The target was the BTB (BR-C, ttk and bab)/POZ (Pox virus and Zinc finger) domain from Ceratobasidium sp. AG-Ba.

Target sequence: MQSSSTPAPDAKASSSEDKSSSEFNADNEHKVHFYNDGNIVLNLQGRLFRVHKSVLSLHSRVFSDMFSLALPPSDAEDADEVQLHDDALKFARVLDALYKGM

Starting antibody Fv, with heavy (HC) and light (LC) chains each numbered sequentially: VH: EVQLQQSGAELVRPGALVKLSCKASGFTSTRLFIHWVKQRPEQGLEWIGWIFISIRASIYDPRFRGKASITADTSSNTAYLQLSSLTSEDAAVYYCATAFYLPKTLSSYWGQGTTLTVSA VL: DIQMTQSPSSLFASLGGKVTITCKASQDVGNRVAWFQHKPGKGPRLLIHYASNLSPGIPSRFSGSGSGRDYSFSISNLEPEDIATYYCLQYYRRSTFGGGTKLEIK

The two are predicted to dock like this:
Amino acid sequence: MQSSSTPAPDAKASSSEDKSSSEFNADNEHKVHFYNDGNIVLNLQGRLFRVHKSVLSLHSRVFSDMFSLALPPSDAEDADEVQLHDDALKFARVLDALYKGM
Amino acid sequence: EVQLQQSGAELVRPGALVKLSCKASGFTSTRLFIHWVKQRPEQGLEWIGWIFISIRASIYDPRFRGKASITADTSSNTAYLQLSSLTSEDAAVYYCATAFYLPKTLSSYWGQGTTLTVSA
Amino acid sequence: DIQMTQSPSSLFASLGGKVTITCKASQDVGNRVAWFQHKPGKGPRLLIHYASNLSPGIPSRFSGSGSGRDYSFSISNLEPEDIATYYCLQYYRRSTFGGGTKLEIK
């Protein structure tokens, strides 16, 4: 899994042209990859994805290791929020690929 | 030998920011969780959060969101704890720790601790 | 969040004796409870995990038990090196330490 430290888009370039906000709603949730039945929330510098651990594990050895080496998975109803430092738009393209093959 | 080596003691002023480090050596990969724990004599131990170094994925106790930022440098297998807007309540010893499962057992390793003093 | 209520906050005991410390979780934590020994100037030491499993190298005079919300930790045949503060930790969802028990030996 590649880690990217791309800085968040900055502050006040906020004219009418905001391409990263077109994929995220007012609550910073991704308009496509925010599933009601997701069991993990990924927070990429304030941009939220809600997805499935099983999908991440099937397609990423690093996520699979993270979930298997962690304490046993919680049975809690609430999804945990994991912070990542990757670029949110690049990560959305990764999720596009993972979920399209479903 | 497996060990966690923490950075040295810090003396800082209120309102400042500090970054503490924890280098993991003797481990065979960056697929490793590093936990941060705060210790104050009258409050005991408090879990802050963890980071999984290889992808810099982190989780926090809600009480530390906005106060603590946990990051990592995968090339040096080092985790960091950054504390912002420091107050006297942040003065403590901070430990890093790792734990991993073997079949039917759990092993843990702890750093030596870093003392943070906040003085006006 | 899951609370761990640890009792008592302090203990005095005699060499060769036995003590028992308890932790009550605010919800069922499925035996994901660890017990740590903490001495001044050193990092904590894991004694027990998964409620009752001894960590490698820990003497059998340390023991743990419990299930659901209710967990106990005991030290038998107390020795001078057992003077320390002891903590429970739940690791079912995130992690939460109990308030600690300071053990003194007379």
């Amino acid at each position: 899994m590649q880690s990217s430290s791309t800085p968040a888009p900055d502050a006040k370039a906020s004219s009418s042209e905001d391409k990263s906000s077109s994929e995220f709603n007012a609550d910073n949730e991704h308009k496509v990859h925010f599933y009601n039945d997701g069991n993990i929330v990924l927070n990429l510098q304030g941009r939220l994805f809600r997805v499935h651990k099983s999908v991440l594990s099937l397609h990423s050895r690093v996520f699979s290791d993270m979930f298997s080496l962690a304490l046993p998975p919680s049975d809690a109803e609430d999804a945990d929020e994991v912070q990542l430092h990757d670029d949110a738009l690049k990560f959305a393209r990764v999720l596009d690929a993972l979920y399209k093959g479903m | 030998e497996v060990q966690l080596q923490q950075s040295g003691a810090e003396l800082v002023r209120p309102g400042a920011l500090v970054k503490l480090s924890c280098k993991a050596s003797g481990f065979t990969s960056t697929r490793l969780f590093i936990h941060w724990v705060k210790q104050r004599p009258e409050q005991g131990l408090e879990w802050i959060g963890w980071i999984f170094i290889s992808i810099r994925a982190s989780i926090y106790d809600p009480r530390f969101r906005g106060k603590a930022s946990i990051t990592a440098d995968t090339s040096s297998n080092t985790a960091y704890l950054q504390l912002s807007s420091l107050t006297s309540e942040d003065a403590a010893v901070y430990y890093c720790a790792t734990a991993f499962y073997l079949p039917k057992t759990l092993s843990s390793y702890w750093g030596q601790g870093t003392t943070l003093t906040v003085s006006a | 969040d899951i609370q761990m209520t640890q009792s008592p906050s302090s203990l005095f005991a005699s060499l060769g004796g036995k003590v028992t410390i308890t932790c009550k979780a605010s919800q069922d934590v499925g035996n994901r409870v660890a017990w740590f020994q903490h001495k001044p100037g050193k990092g904590p030491r894991l004694l027990i995990h998964y409620a009752s499993n001894l960590s490698p190298g820990i003497p059998s005079r340390f023991s743990g038990s419990g299930s659901g919300r209710d967990y106990s930790f005991s030290i038998s045949n107390l020795e001078p090196e057992d003077i320390a503060t002891y903590y429970c930790l739940q690791y079912y969802r995130r992690s939460t330490f109990g308030g600690g028990t300071k053990l003194e030996i007379k």

All structures and binding outcomes here were computed by a prediction model, and none was measured experimentally.

## Trial 1: LC 91

The first mutation, Y to I at LC position 91 in CDR-L3, left predicted affinity about the same. Neither side chain made a lasting contact with the target, which probably explains why the aromatic ring was dispensable. The starting design remained the reference, the design against which a trial was judged.

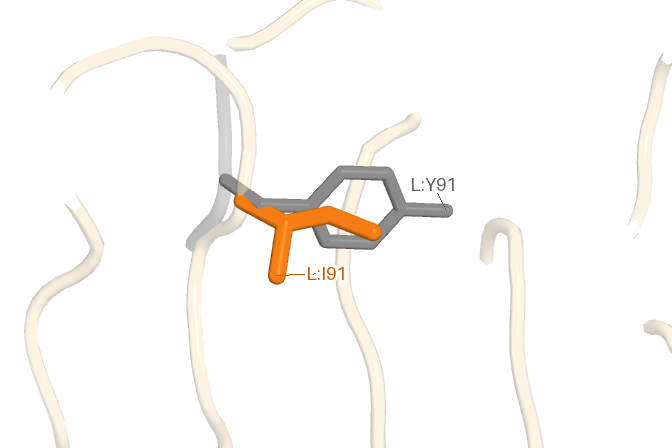
LC Y91I with the old binder overlaid on the new pose, the old side chain gray and the new one orange; target residues, blue in close-ups, are too distant to appear. These views use one predicted model apiece and draw its polar contacts as dashes; the discussion ignores those that don't recur across predictions.

## Trial 2: HC 52

Changing F to S at HC position 52 in CDR-H2 lowered predicted affinity. The phenylalanine had rested against V62 and M66 in a helical part of the target, whereas serine only grazed them, and the pose shifted. A small polar side chain was probably a poor cover for this hydrophobic surface. F52 was kept.

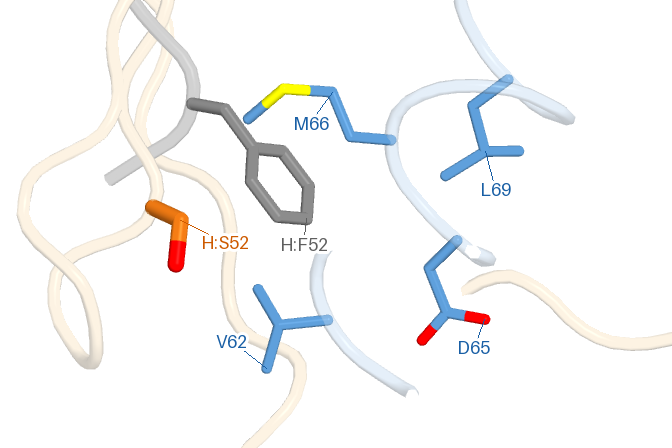
HC F52S near target V62, D65, M66 and L69.

## Trial 3: HC 55

I to F at HC position 55, also in CDR-H2, was predicted to be very damaging. The ring kept isoleucine's contacts with target V62 and F63 and reached L84 too, while HC R31 traded its packing against target D65 for L69. These changes did not clearly explain so large a drop, though the bulkier ring may have fitted awkwardly. I55 stayed.

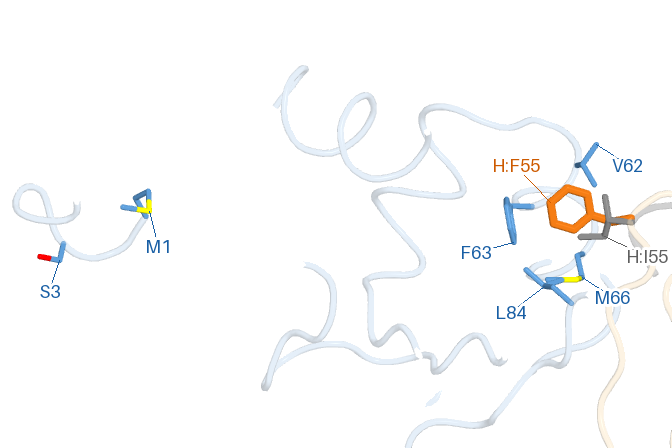
HC I55F with target residues including V62, F63, M66 and L84.

## Trial 4: LC 93

R to S at LC position 93 in CDR-L3 was tolerated, ranking about level with the reference. Arginine had formed a salt bridge with target D80 and a hydrogen bond to the backbone of D78; serine merely brushed P72 and D80. Exposed polar contacts compete with water, which may be why losing these mattered little. The reference was unchanged.

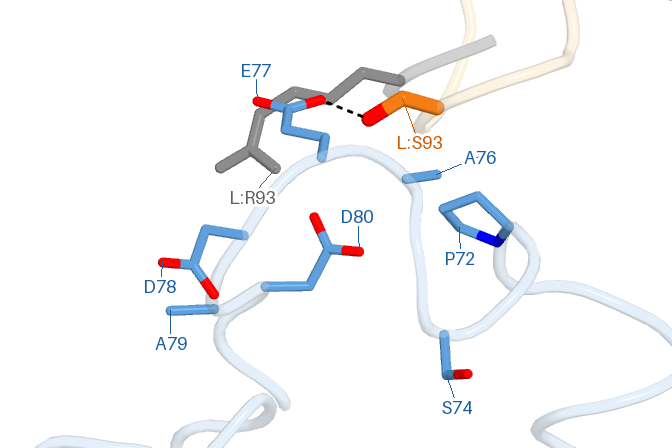
LC R93S beside target residues including P72, D78 and D80.

## Trial 5: HC 52 and 58

Two CDR-H2 mutations, F to W at HC position 52 and S to K at HC position 58, together ranked far worse. Tryptophan still met target V62 and M66, and lysine preserved the backbone hydrogen bond to target Q83. However, HC I55 lost target V62 and F63, and HC A57 lost M66. Extra bulk may have displaced the loop, but neither mutation could be blamed individually. Both were dropped.

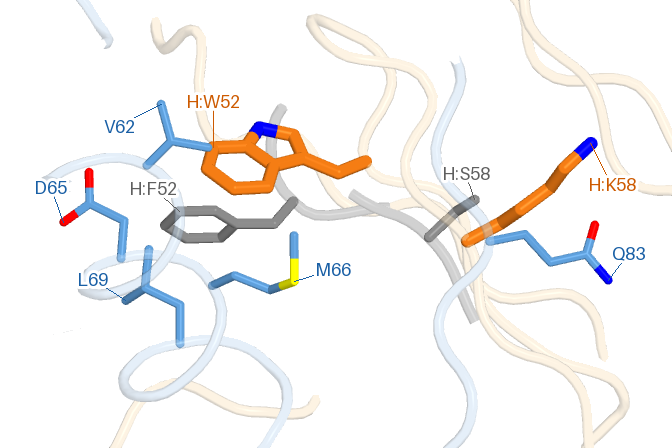
HC F52W and S58K with target V62, D65, M66, L69 and Q83.

## Trial 6: HC 54 and 58

S to V at HC position 54, paired with S to A at HC position 58, raised predicted affinity. Valine, like the serine before it, only skimmed target V62. Alanine kept the backbone hydrogen bond to target Q83, and HC framework residue Y60 gained a hydrogen bond to Q83. The less polar pair may have seated CDR-H2 better, although their contributions could not be separated. This design became the reference.

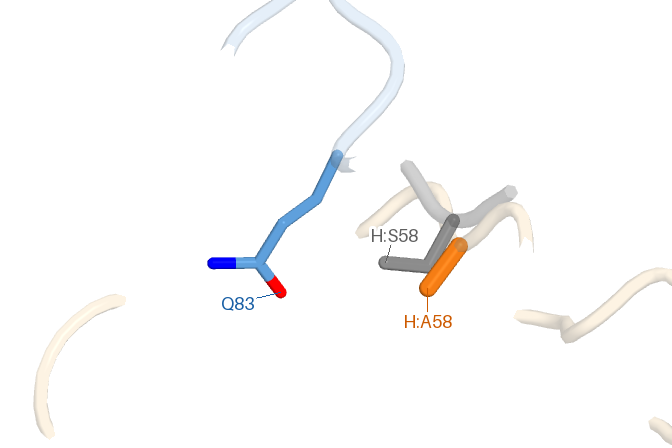
HC S58A next to target Q83.

## Trial 7: HC 52 and LC 93

Combining F to S at HC position 52 with R to S at LC position 93 came out far behind in the prediction. HC S52 hardly reached target V62 and M66, and LC S93 gave up arginine's salt bridges to target D78 and D80. A new salt bridge between HC R56 and target D86 did not compensate. The earlier single mutations pointed toward position 52, but the larger drop here suggested that R93 might also matter in this setting. Neither mutation was kept.

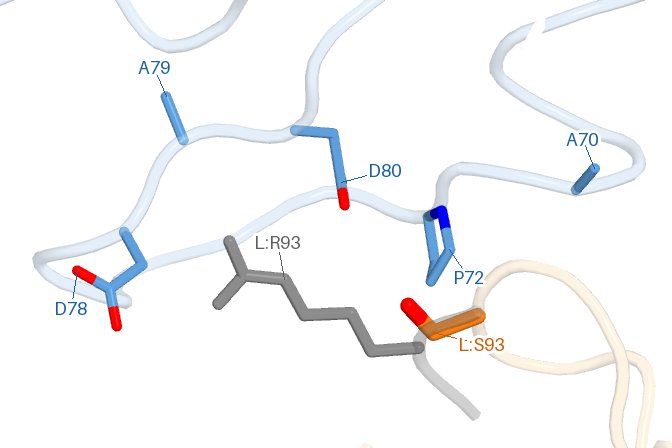
LC R93S with target A70, P72, D78, A79 and D80.

## Trial 8: LC 93 and 94

With R to D at LC position 93 and R to F at LC position 94, the design ranked far worse. Both arginines had formed salt bridges with target D80. The variant could not be placed reliably, so its contacts were unknown. Removing both positive charges and adding a negative one beside an acidic stretch plausibly caused repulsion. The arginines were retained.

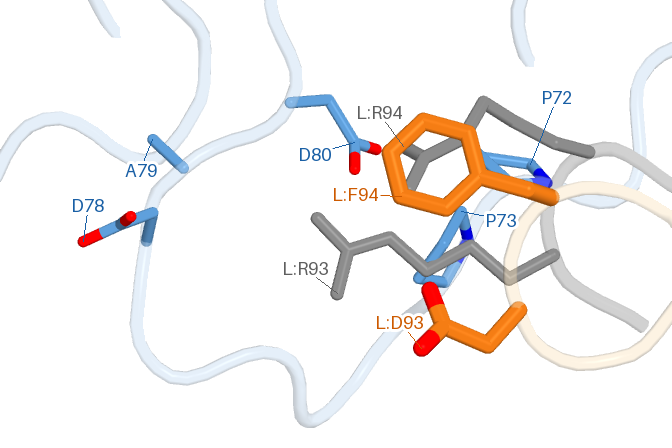
LC R93D and R94F with target P72, P73, D78, A79 and D80.

## Trial 9: HC 52 and LC 92

F to V at HC position 52, together with Y to R at LC position 92 in CDR-L3, gave much lower predicted affinity. The phenylalanine had covered target V62 and M66, while the tyrosine lay at the fringe of P72 and P73. No dependable pose emerged for the variant. Lost hydrophobic coverage, a charge beside the prolines, or both could have been responsible. The reference stood.

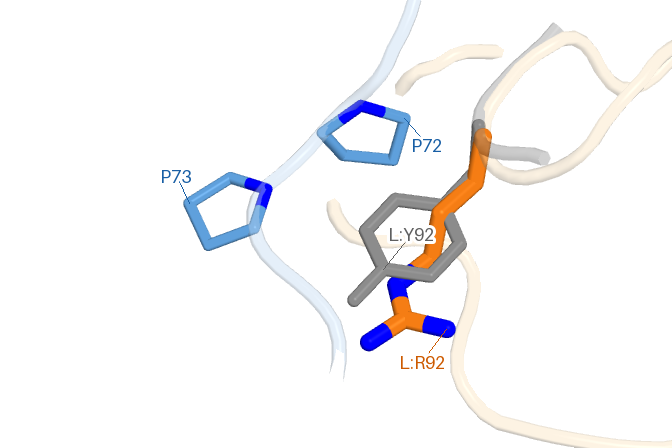
LC Y92R near target P72 and P73, with the variant overlaid on the earlier design's pose.

## Trial 10: LC 92

On its own, Y to I at LC position 92 was predicted to be advantageous. Tyrosine had grazed target P72 and P73, and isoleucine grazed only P72, so direct contact did not explain the gain. Elsewhere, HC R31 gained packing against target V62 and HC I55 against M66, while LC R93 let go of target D78 and LC R94 lost its salt bridge to D80. The smaller side chain may have let the antibody settle toward the hydrophobic patch. I92 joined HC V54 and A58 in the new reference.

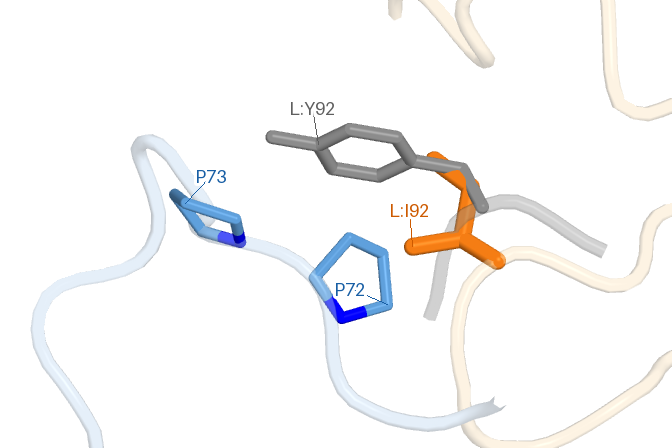
LC Y92I beside target P72 and P73.

## Trial 11: LC 32

Predicted affinity was essentially unchanged by R to I at LC position 32 in CDR-L1. Arginine had leaned against target P72, while isoleucine had no persistent partner. That contact therefore seemed to contribute little, and the mutation was not adopted.

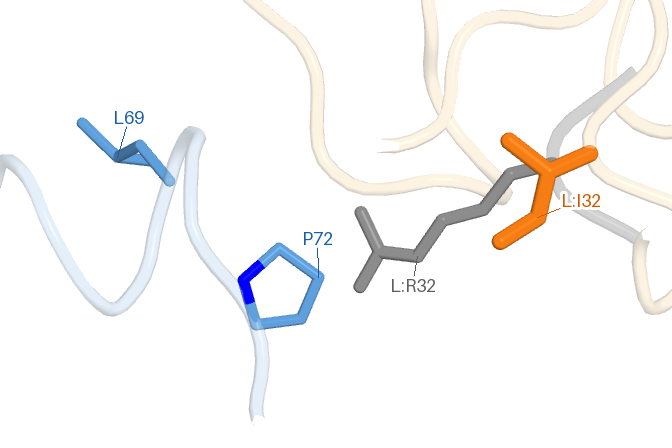
LC R32I with target L69 and P72.

## Trial 12: HC 58

A to T at HC position 58 ranked worse. The backbone hydrogen bond to target Q83 survived, but HC I55 lost target F63 and M66, and HC R31 lost V62. LC R93 picked up contacts with target A76 and D78. Threonine's branched side chain may have nudged CDR-H2 away from the hydrophobic patch, suggesting a preference for something smaller here. A58 stayed.

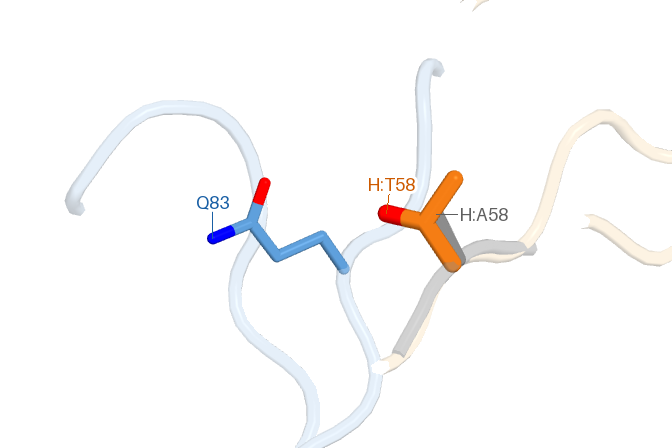
HC A58T next to target Q83.

## Trial 13: HC 31 and 58

R to A at HC position 31 in CDR-H1, alongside A to T at HC position 58, was predicted to be very damaging. Arginine had lain against target V62 and formed a salt bridge with D65; alanine only brushed L69. Threonine again kept the backbone bond to target Q83, but HC I55 and A57 lost target M66. Since threonine alone had cost less against the same reference, removing R31 probably added to the loss. Both mutations were discarded.

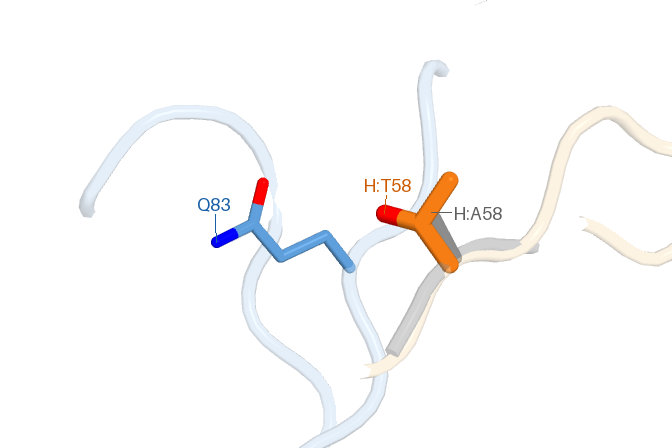
HC A58T, one of this trial's two mutations, with target Q83.

## Trial 14: HC 50

Replacing W with G at HC position 50 in CDR-H2 sharply lowered predicted affinity. The indole had spanned target M66, A70 and L71, and glycine held no stable contact. HC R31 also lost target V62 and HC I55 lost M66, although LC R94 regained its salt bridge to target D80. Removing the ring probably left a gap in the hydrophobic interface and may have loosened the loop. W50 was kept.

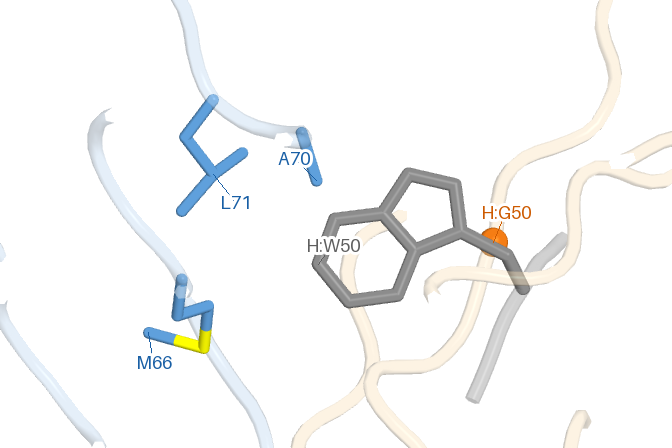
HC W50G with target M66, A70 and L71.

## Trial 15: HC 52 and LC 32

F to V at HC position 52, with R to E at LC position 32, fell far behind in the prediction. Valine reached target M66 but not V62, and glutamate lost arginine's contact with P72. HC W50 also lost target M66 and HC F33 lost A70, despite some new contacts elsewhere. Because isoleucine had been tolerated at LC 32, the missing ring was the likelier cause, though the charge reversal could have contributed. Neither mutation was carried forward.

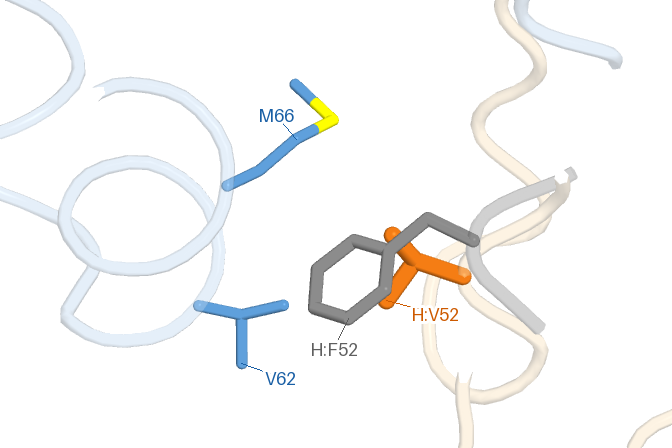
HC F52V with target V62 and M66.

## The final design and the target's preferences

The best design was the reference from trial 10, carrying S to V at HC position 54, S to A at HC position 58 and Y to I at LC position 92. It ranked far better than the start, and its interface was predicted with confidence.

Final sequence: VH: EVQLQQSGAELVRPGALVKLSCKASGFTSTRLFIHWVKQRPEQGLEWIGWIFIVIRAAIYDPRFRGKASITADTSSNTAYLQLSSLTSEDAAVYYCATAFYLPKTLSSYWGQGTTLTVSA VL: DIQMTQSPSSLFASLGGKVTITCKASQDVGNRVAWFQHKPGKGPRLLIHYASNLSPGIPSRFSGSGSGRDYSFSISNLEPEDIATYYCLQYIRRSTFGGGTKLEIK

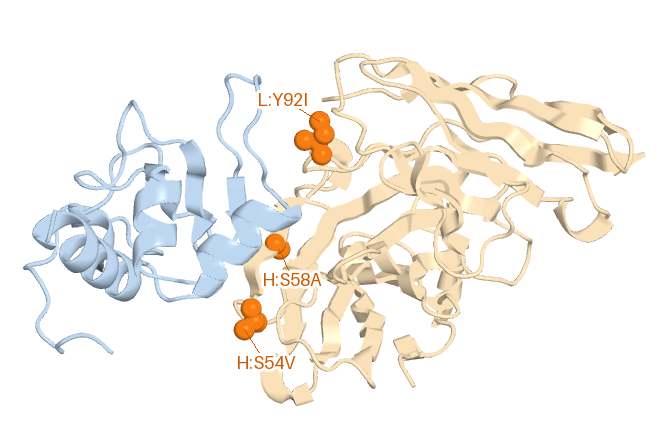
The final complex, with the target pale blue, the binder pale orange and side chains that differ from the start as orange spheres.

The predictions favored hydrophobic coverage of target V62, F63, M66, L69, A70 and L71, supplied mainly by HC F33, W50, F52 and I55. Size mattered: tryptophan was preferred to glycine at HC 50 and isoleucine to phenylalanine at HC 55, and every design lacking phenylalanine at HC 52 ranked worse, though only serine was tested alone. Beside this patch, they favored HC R31, paired with target D65.

At the target's strand, the predictions favored a small side chain at HC 58, whose backbone bonded to Q83; alanine did better than threonine and was adopted together with valine at HC 54. Near target P72, isoleucine was preferred to tyrosine at LC 92, while LC 91, 32 and 93 each tolerated a substitution. The changes to avoid, as modelled, were shrinking the central aromatics, adding bulk to CDR-H2 at positions 55 or 58, and replacing both CDR-L3 arginines in a way that put negative charge near target D78 and D80.